Tuning a minibinder against YfcL

The surface covered by the binder was a mostly helical face of YfcL, a protein from Catenovulum agarivorans. Aromatic and aliphatic side chains lay around exposed glycines, with charged residues toward the edges. A 78-residue minibinder met this face with three strands and their loops.

The target sequence, possibly a single domain, was: MADAQAYLDKIESKLDQLNETCSDDMLFVIGYLRGHIMLSAGYLEMDGQFEIEAINQATEASLNKAIEAGELEEQDQKYVWDLWAELTQL

The starting binder was: MSKFERRDKILEILEVEYGLEVEPPTEEPSESKEYEYFIFVVKNPPKGLKLPLPGALDIMINQKSKGKATINIKYKKN

Predicted complex (target, then binder):
Amino acid sequence: MADAQAYLDKIESKLDQLNETCSDDMLFVIGYLRGHIMLSAGYLEMDGQFEIEAINQATEASLNKAIEAGELEEQDQKYVWDLWAELTQL
Amino acid sequence: MSKFERRDKILEILEVEYGLEVEPPTEEPSESKEYEYFIFVVKNPPKGLKLPLPGALDIMINQKSKGKATINIKYKKN
Repeated sequence: MADAQAYLDKIESKLDQLNETCSDDMLFVIGYLRGHIMLSAGYLEMDGQFEIEAINQATEASLNKAIEAGELEEQDQKYVWDLWAELTQL
Repeated sequence: MSKFERRDKILEILEVEYGLEVEPPTEEPSESKEYEYFIFVVKNPPKGLKLPLPGALDIMINQKSKGKATINIKYKKN
């Protein structure tokens, strides 16, 4: 069982780094994705399912639901998924 | 106070006190064993917005140069 807290710590560190170095176009997306990750991780910790794979699946489901509700313009959708792909490879 | 009551109070502060245009639907708050988590999306907030919320451990505002911003807020559970 991989350490889910260490995984989240790596993600948060990467997002903090990107906040300081990214283009202005990415700032909204970084915050948006950070929020969905943290909300999902909280639910899973309380459910006793605090594992890397579960966090990833819950985050993807949360993002898909939000996109289905029309929360993101198409460009931001691409940015979110590209960033997510990068984070899951940490 | 429940995390839903805290979310509603923050939303009132954002919309009424700061005049921000918060985009619906607002995400449901979440919690872990130690923390409560809140996310809001706002349209075209003023540049350099500061949100001193009493009791918040962390407030992160991620704003495009033009357009939307994300506000992430963390509170310690009692």

All the structures and binding effects I describe were computed, and none was measured. Each mutant was built from, and compared with, the best design up to that point, which I call the reference. Swaps were always in the binder, and the residues they touched belong to the target.

We began with K68L and T70V, on the binder's third strand. Lys68 had packed on the target's Phe28 and hydrogen-bonded to the Glu71 backbone. Thr70 had rested on Phe28, Gly31 and Tyr32, with hydrogen bonds to the backbone there. Our model suggested that the pair greatly hindered recognition, and it found no reliable binding arrangement. Neither new side chain could hydrogen-bond, but I could not blame either individually.

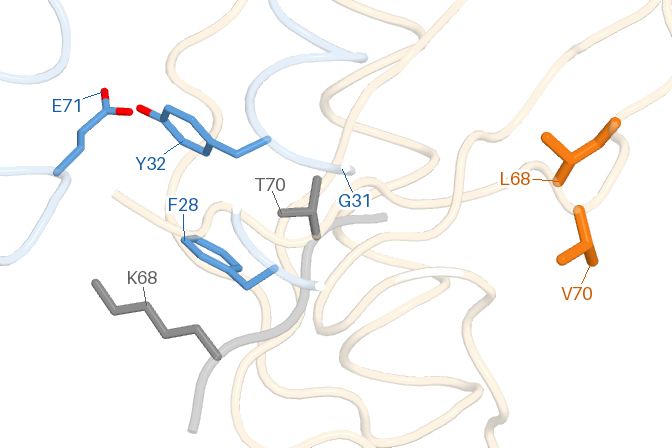
T70V and K68L, overlaid on the earlier pose near Phe28, Gly31, Tyr32 and Glu71, with old side chains gray, new ones orange and target residues blue. Throughout, dashed lines are the polar contacts of just the one model drawn; the description keeps to bonds found in a majority of the models.

The next mutant combined T70V with E28V and Q63N. The binder's loop residue Glu28 had only grazed Leu39 and Tyr43, as its second-strand Gln63 had Asp24 and Leu27. Bearing these swaps, the binder was predicted to bind far less strongly. It again lacked a trustworthy pose, so the cause stayed open.

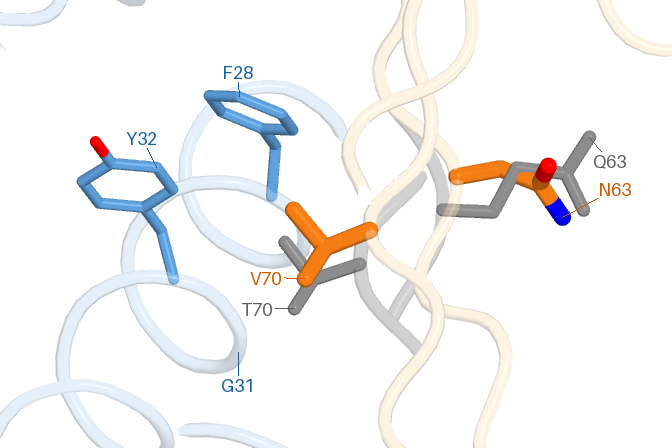
T70V and Q63N, with the target's Phe28, Gly31 and Tyr32.

Then came Y37V and N62V. On the binder's first strand, Tyr37 had packed on Met38. On its second, Asn62 had lain against Leu27 and Gly31, hydrogen-bonding to Asn19 and the Leu27 backbone. This mutant should, by the calculation, bind much less avidly than the reference. No dependable complex emerged. Valine offered neither the reach of tyrosine nor the amide of asparagine, and either loss could have mattered.

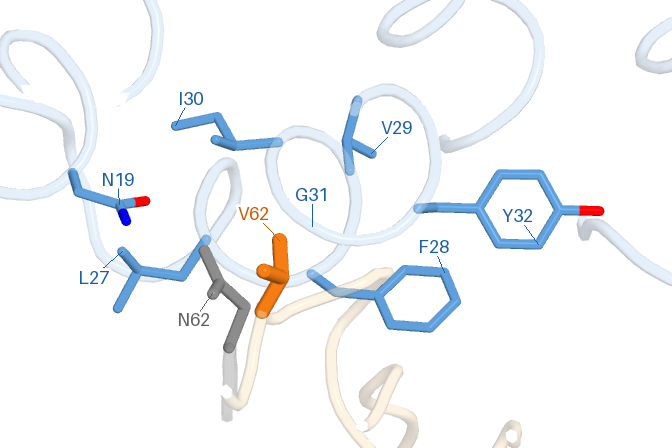
N62V, overlaid on the earlier pose near the target's Asn19, Leu27 and Gly31.

Another mutant paired T70V with M60E, replacing a second-strand methionine that had packed on Arg34. The pair was expected to improve binding, and it became the reference. Glu60 kept that packing and added a salt bridge to Arg34 and a hydrogen bond to Asn19, while Val70 still covered Phe28, Gly31 and Tyr32. The binder's Glu27 also gained a hydrogen bond to His36. Charge pairing was a plausible reason, though neither swap was tested alone. Evidently valine could fit at 70, at least in this company.

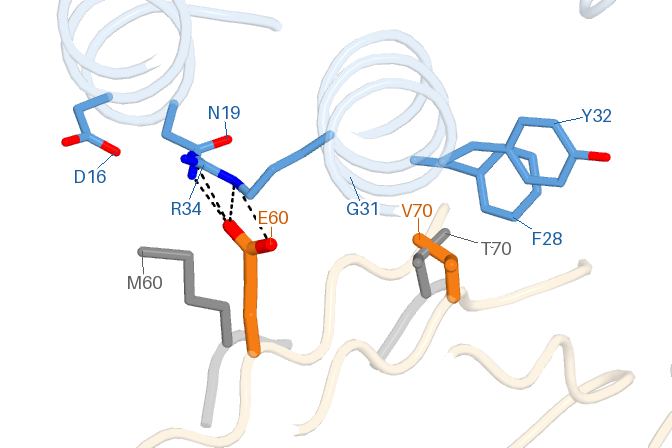
T70V and M60E, with the target's Asn19, Phe28, Gly31, Tyr32 and Arg34.

E23N, E27I and E28I replaced three glutamates in the binder's long loop. Glu23 and Glu27 had sat near the like-charged Glu71, Glu27 had also engaged His36 and Leu39, and Glu28 had made only glancing contact. The swaps left the predicted hold far looser, without a credible pose. Any relief from repulsion was apparently outweighed, perhaps because branched isoleucines suited this loop poorly.

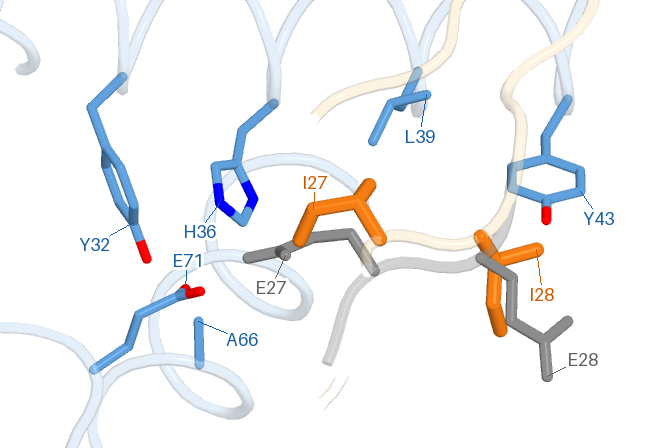
E27I and E28I, overlaid on the earlier pose near the target's His36, Leu39, Tyr43 and Glu71.

Next were P24Y, E28M and V70F. The binder's Pro24 and Glu28 had merely brushed the target, whereas its Val70 sat on Phe28, Gly31 and Tyr32. Our model suggested that the trio severely hindered recognition, and it could not place the binder with confidence. A phenyl ring may have been too large for a spot that accommodated threonine and valine, though the loop changed too.

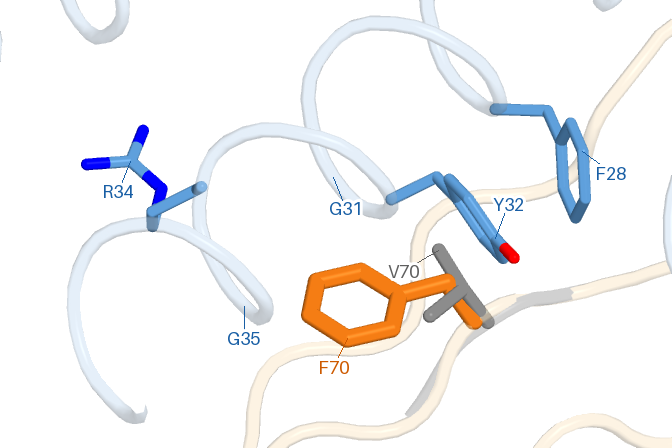
V70F, overlaid on the earlier pose near the target's Phe28, Gly31 and Tyr32.

E27G, S32K and N72F followed. Besides Glu27 at His36, these replaced the binder's Ser32, a loop residue skimming Gly42, Glu45 and Met46, and its third-strand Asn72, which had hydrogen-bonded to the Gly31 backbone. With these substitutions, predicted binding was much weaker. No reliable pose survived. Glycine may have loosened the loop, but the three effects were inseparable.

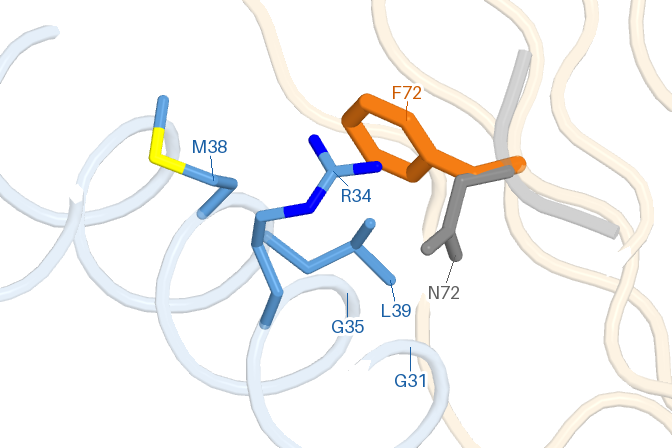
N72F, with the target's Gly31, Arg34, Gly35 and Met38.

E23R reversed the binder's charge near Glu71, and its partner I39V shortened a first-strand side chain that packed on Gly35 and Leu39. This mutant should bind about as well as the reference, according to the model, and the reference stayed. Arg23 hardly reached Gly70 and Glu71, and Val39 kept the same partners as isoleucine, which probably explained the lack of change.

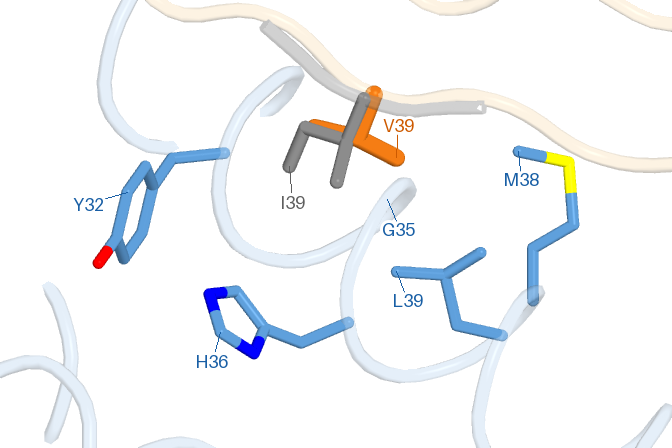
I39V, with the target's Gly35 and Leu39.

N62I and Q63R changed neighbours on the second strand, the asparagine bonded to Asn19 and Leu27 and the glutamine grazing Asp24 and Leu27. They were expected to weaken binding sharply. Ile62 packed on Leu27, Phe28 and Gly31 but made no hydrogen bonds, and Arg63 scarcely met Asp24. The binder's Glu60 also lost its bond to Asn19 and its packing on Arg34. Together with the earlier valine, this suggested that hydrophobic contact could not replace the amide at 62.

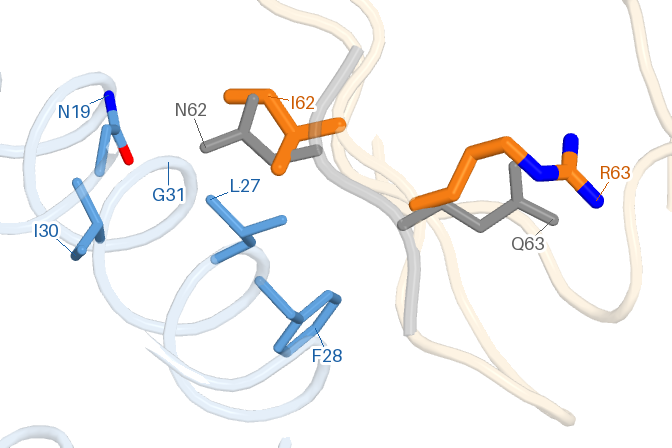
N62I and Q63R, with the target's Asn19, Leu27, Phe28 and Gly31.

We then had E27N, E31T and A69V. The binder's Glu27 had engaged His36 and Leu39, its loop residue Glu31 had brushed Gly42, Tyr43 and Met46, and its third-strand Ala69 had brushed Phe28. The computed hold became far looser. Thr31 and Val69 remained marginal, while Asn27 left His36 and hydrogen-bonded to Ser62. The binder's Ser30 also lost a bond to the Tyr43 backbone, so the loop had probably settled less favorably.

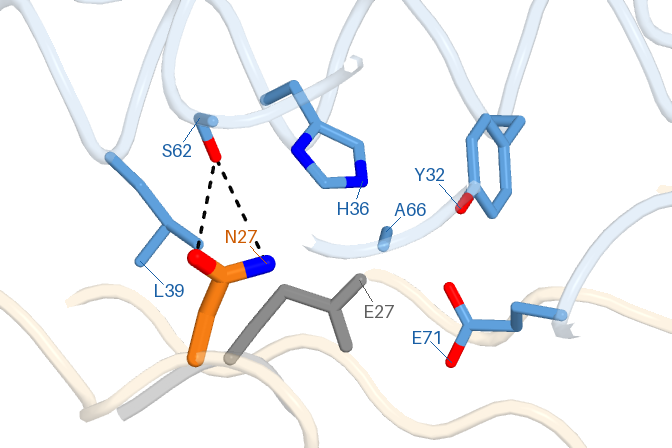
E27N, with the target's His36, Leu39 and Ser62.

V41R came with Q63L and A69Q. On the first strand, the binder's Val41 had packed on Phe28, Tyr32 and Glu71, while the other two positions made only light contact. Our model suggested that these swaps strongly hindered recognition. Arg41 formed a salt bridge with Glu71 but abandoned both aromatic rings, and the binder's Glu27 lost His36. Leu63 and Gln69 offered little. The bridge seemingly could not repay the lost packing.

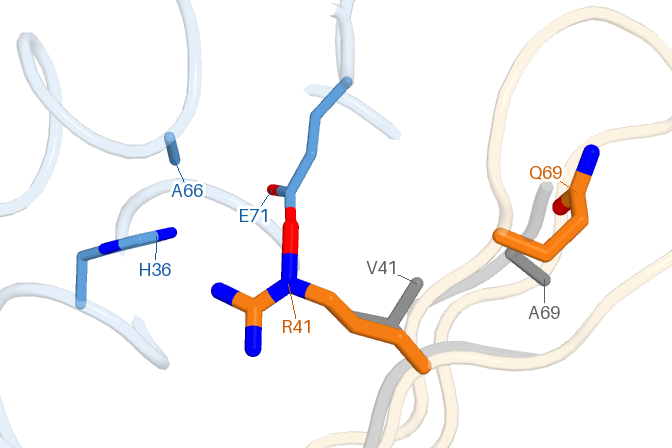
V41R and A69Q, with the old binder overlaid on the new pose near the target's His36, Ala66 and Glu71.

The next mutant carried R7F, K33Y and I39M. The binder's helical Arg7 had no lasting target contact, its loop residue Lys33 leaned on Glu45, and its Ile39 lay on Gly35 and Leu39. Bearing these swaps, the binder was predicted to bind more strongly, and it became the reference. Phe7 stayed off the interface, Tyr33 packed on Glu45 and Met46, and Met39 spread across Tyr32, Gly35, His36 and Leu39. Broader packing probably outweighed the hydrogen bonds lost from the binder's Thr26 to Glu71 and from its Glu27 to His36.

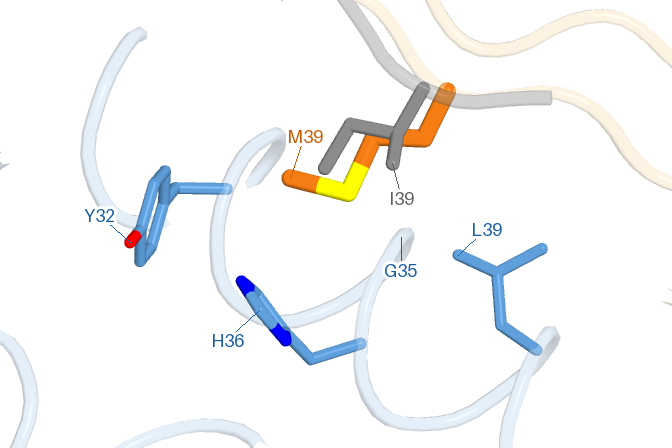
I39M, with the target's Tyr32, Gly35, His36 and Leu39.

P25M, N72Y and N78Q came next. The binder's loop residue Pro25 had packed on the target's Ala69, its Asn72 had bonded to the Gly31 backbone, and its terminal Asn78 had no steady partner. The model indicated that this mutant should bind more avidly, and it took over as the reference. Tyr72 lay across Arg34, Gly35 and Met38, where glycine's lack of a side chain presumably left room for a ring. Met25 and Gln78 made little or no contact, but the loop regained its bonds to Glu71 and His36, so the credit may be shared. In hindsight, the earlier N72F mutant may have suffered from its other swaps.

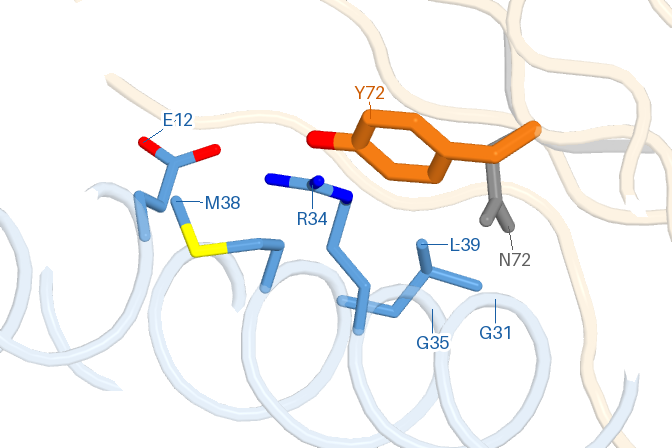
N72Y, with the target's Gly31, Arg34, Gly35 and Met38.

T26N, E27L and S30I returned us to the long loop. The binder's Thr26 had hydrogen-bonded to Glu71, its Glu27 to His36, and its Ser30 to the backbone of Leu39 and Tyr43. The swaps were expected to weaken binding greatly. All three new residues packed, Asn26 on Lys65, Leu27 on His36 and Leu39, and Ile30 on Leu39, Gly42 and Tyr43, but those hydrogen bonds vanished. The loop apparently relied on polar anchoring.

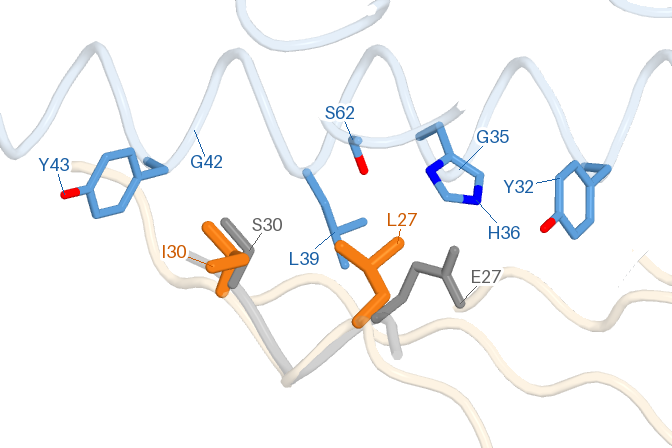
E27L and S30I, with the target's His36, Leu39, Gly42 and Tyr43.

Another mutant joined E31S, V41R and K68R. The binder's Glu31 had been peripheral, its Val41 had packed on Phe28 and Tyr32, and its Lys68 had touched Phe28 and bonded to the Glu71 backbone. These swaps left the modelled hold looser. Ser31 stayed peripheral. Arg41 again bridged to Glu71, keeping Tyr32 but losing Phe28, and Arg68 kept Phe28 but lost the backbone bond. Once more, a salt bridge seemed poor compensation.

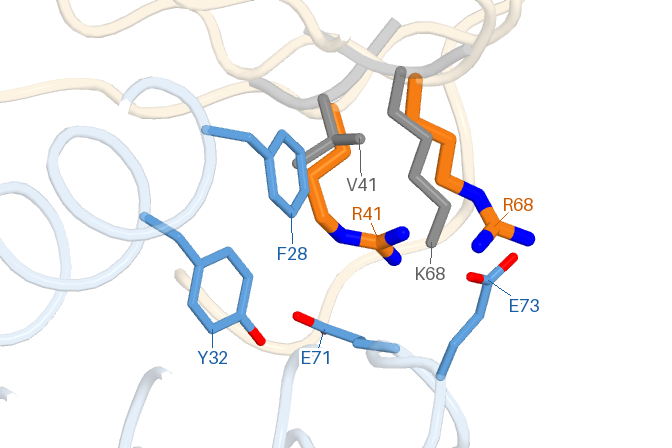
V41R and K68R, with the target's Phe28, Tyr32, Glu71 and Glu73.

E27W, E28Y and P29Y put aromatics in the loop, where the binder's Glu27 had held His36 and the backbone of its Glu28 and Pro29 had hydrogen-bonded to Tyr43. Our model suggested that this badly hindered recognition, with no convincing pose. Added bulk and the loss of proline's rigidity may have distorted the loop.

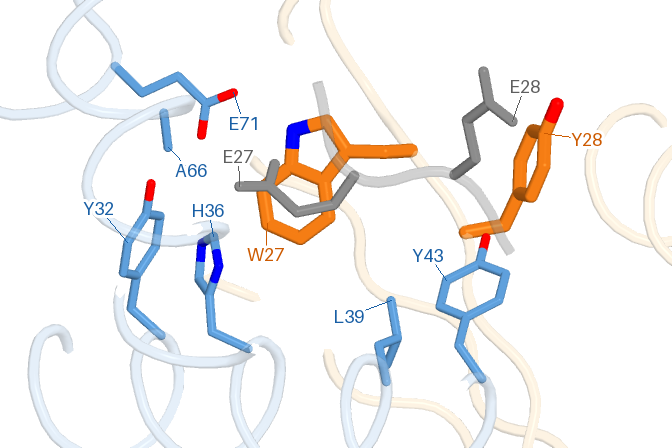
E27W and E28Y, overlaid on the earlier pose near the target's His36, Leu39 and Tyr43.

The best design therefore carried M60E, T70V, R7F, K33Y, I39M, P25M, N72Y and N78Q. It was predicted to bind far better than the start, with a confidently modelled interface.

Its sequence was: MSKFERFDKILEILEVEYGLEVEPMTEEPSESYEYEYFMFVVKNPPKGLKLPLPGALDIEINQKSKGKAVIYIKYKKQ

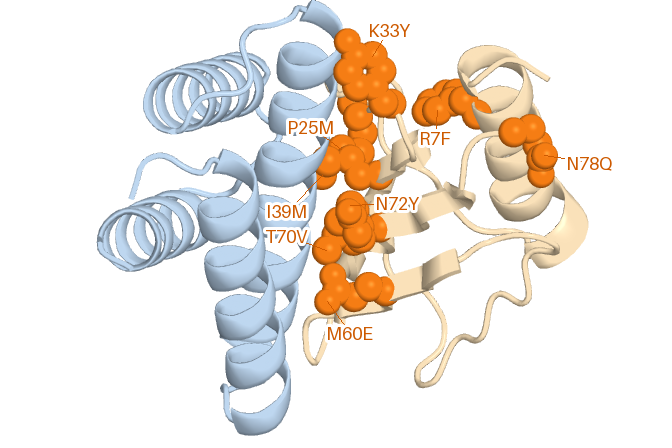
The final complex, with the target pale blue, the binder pale orange and side chains that differ from the start as orange spheres.

So what did this target want? Remembering that the swaps always came in groups, the predictions favored compact side chains, here valines, at binder positions 41 and 70, against the target's Phe28 and Tyr32. They favored broader packing from methionine at 39 and tyrosine at 72 around Gly35, and from tyrosines at 33 and 37 on Met46 and Met38. Among the binder's polar residues, they favored Glu60 facing Arg34, Asn62 bonding to Asn19 and Leu27, Lys68 reaching the Glu71 backbone, and Thr26, Glu27 and Ser30 anchoring the loop. They argued against hydrophobic replacements for those anchors, a ring at 70, and arginine at 41, even when it made a salt bridge.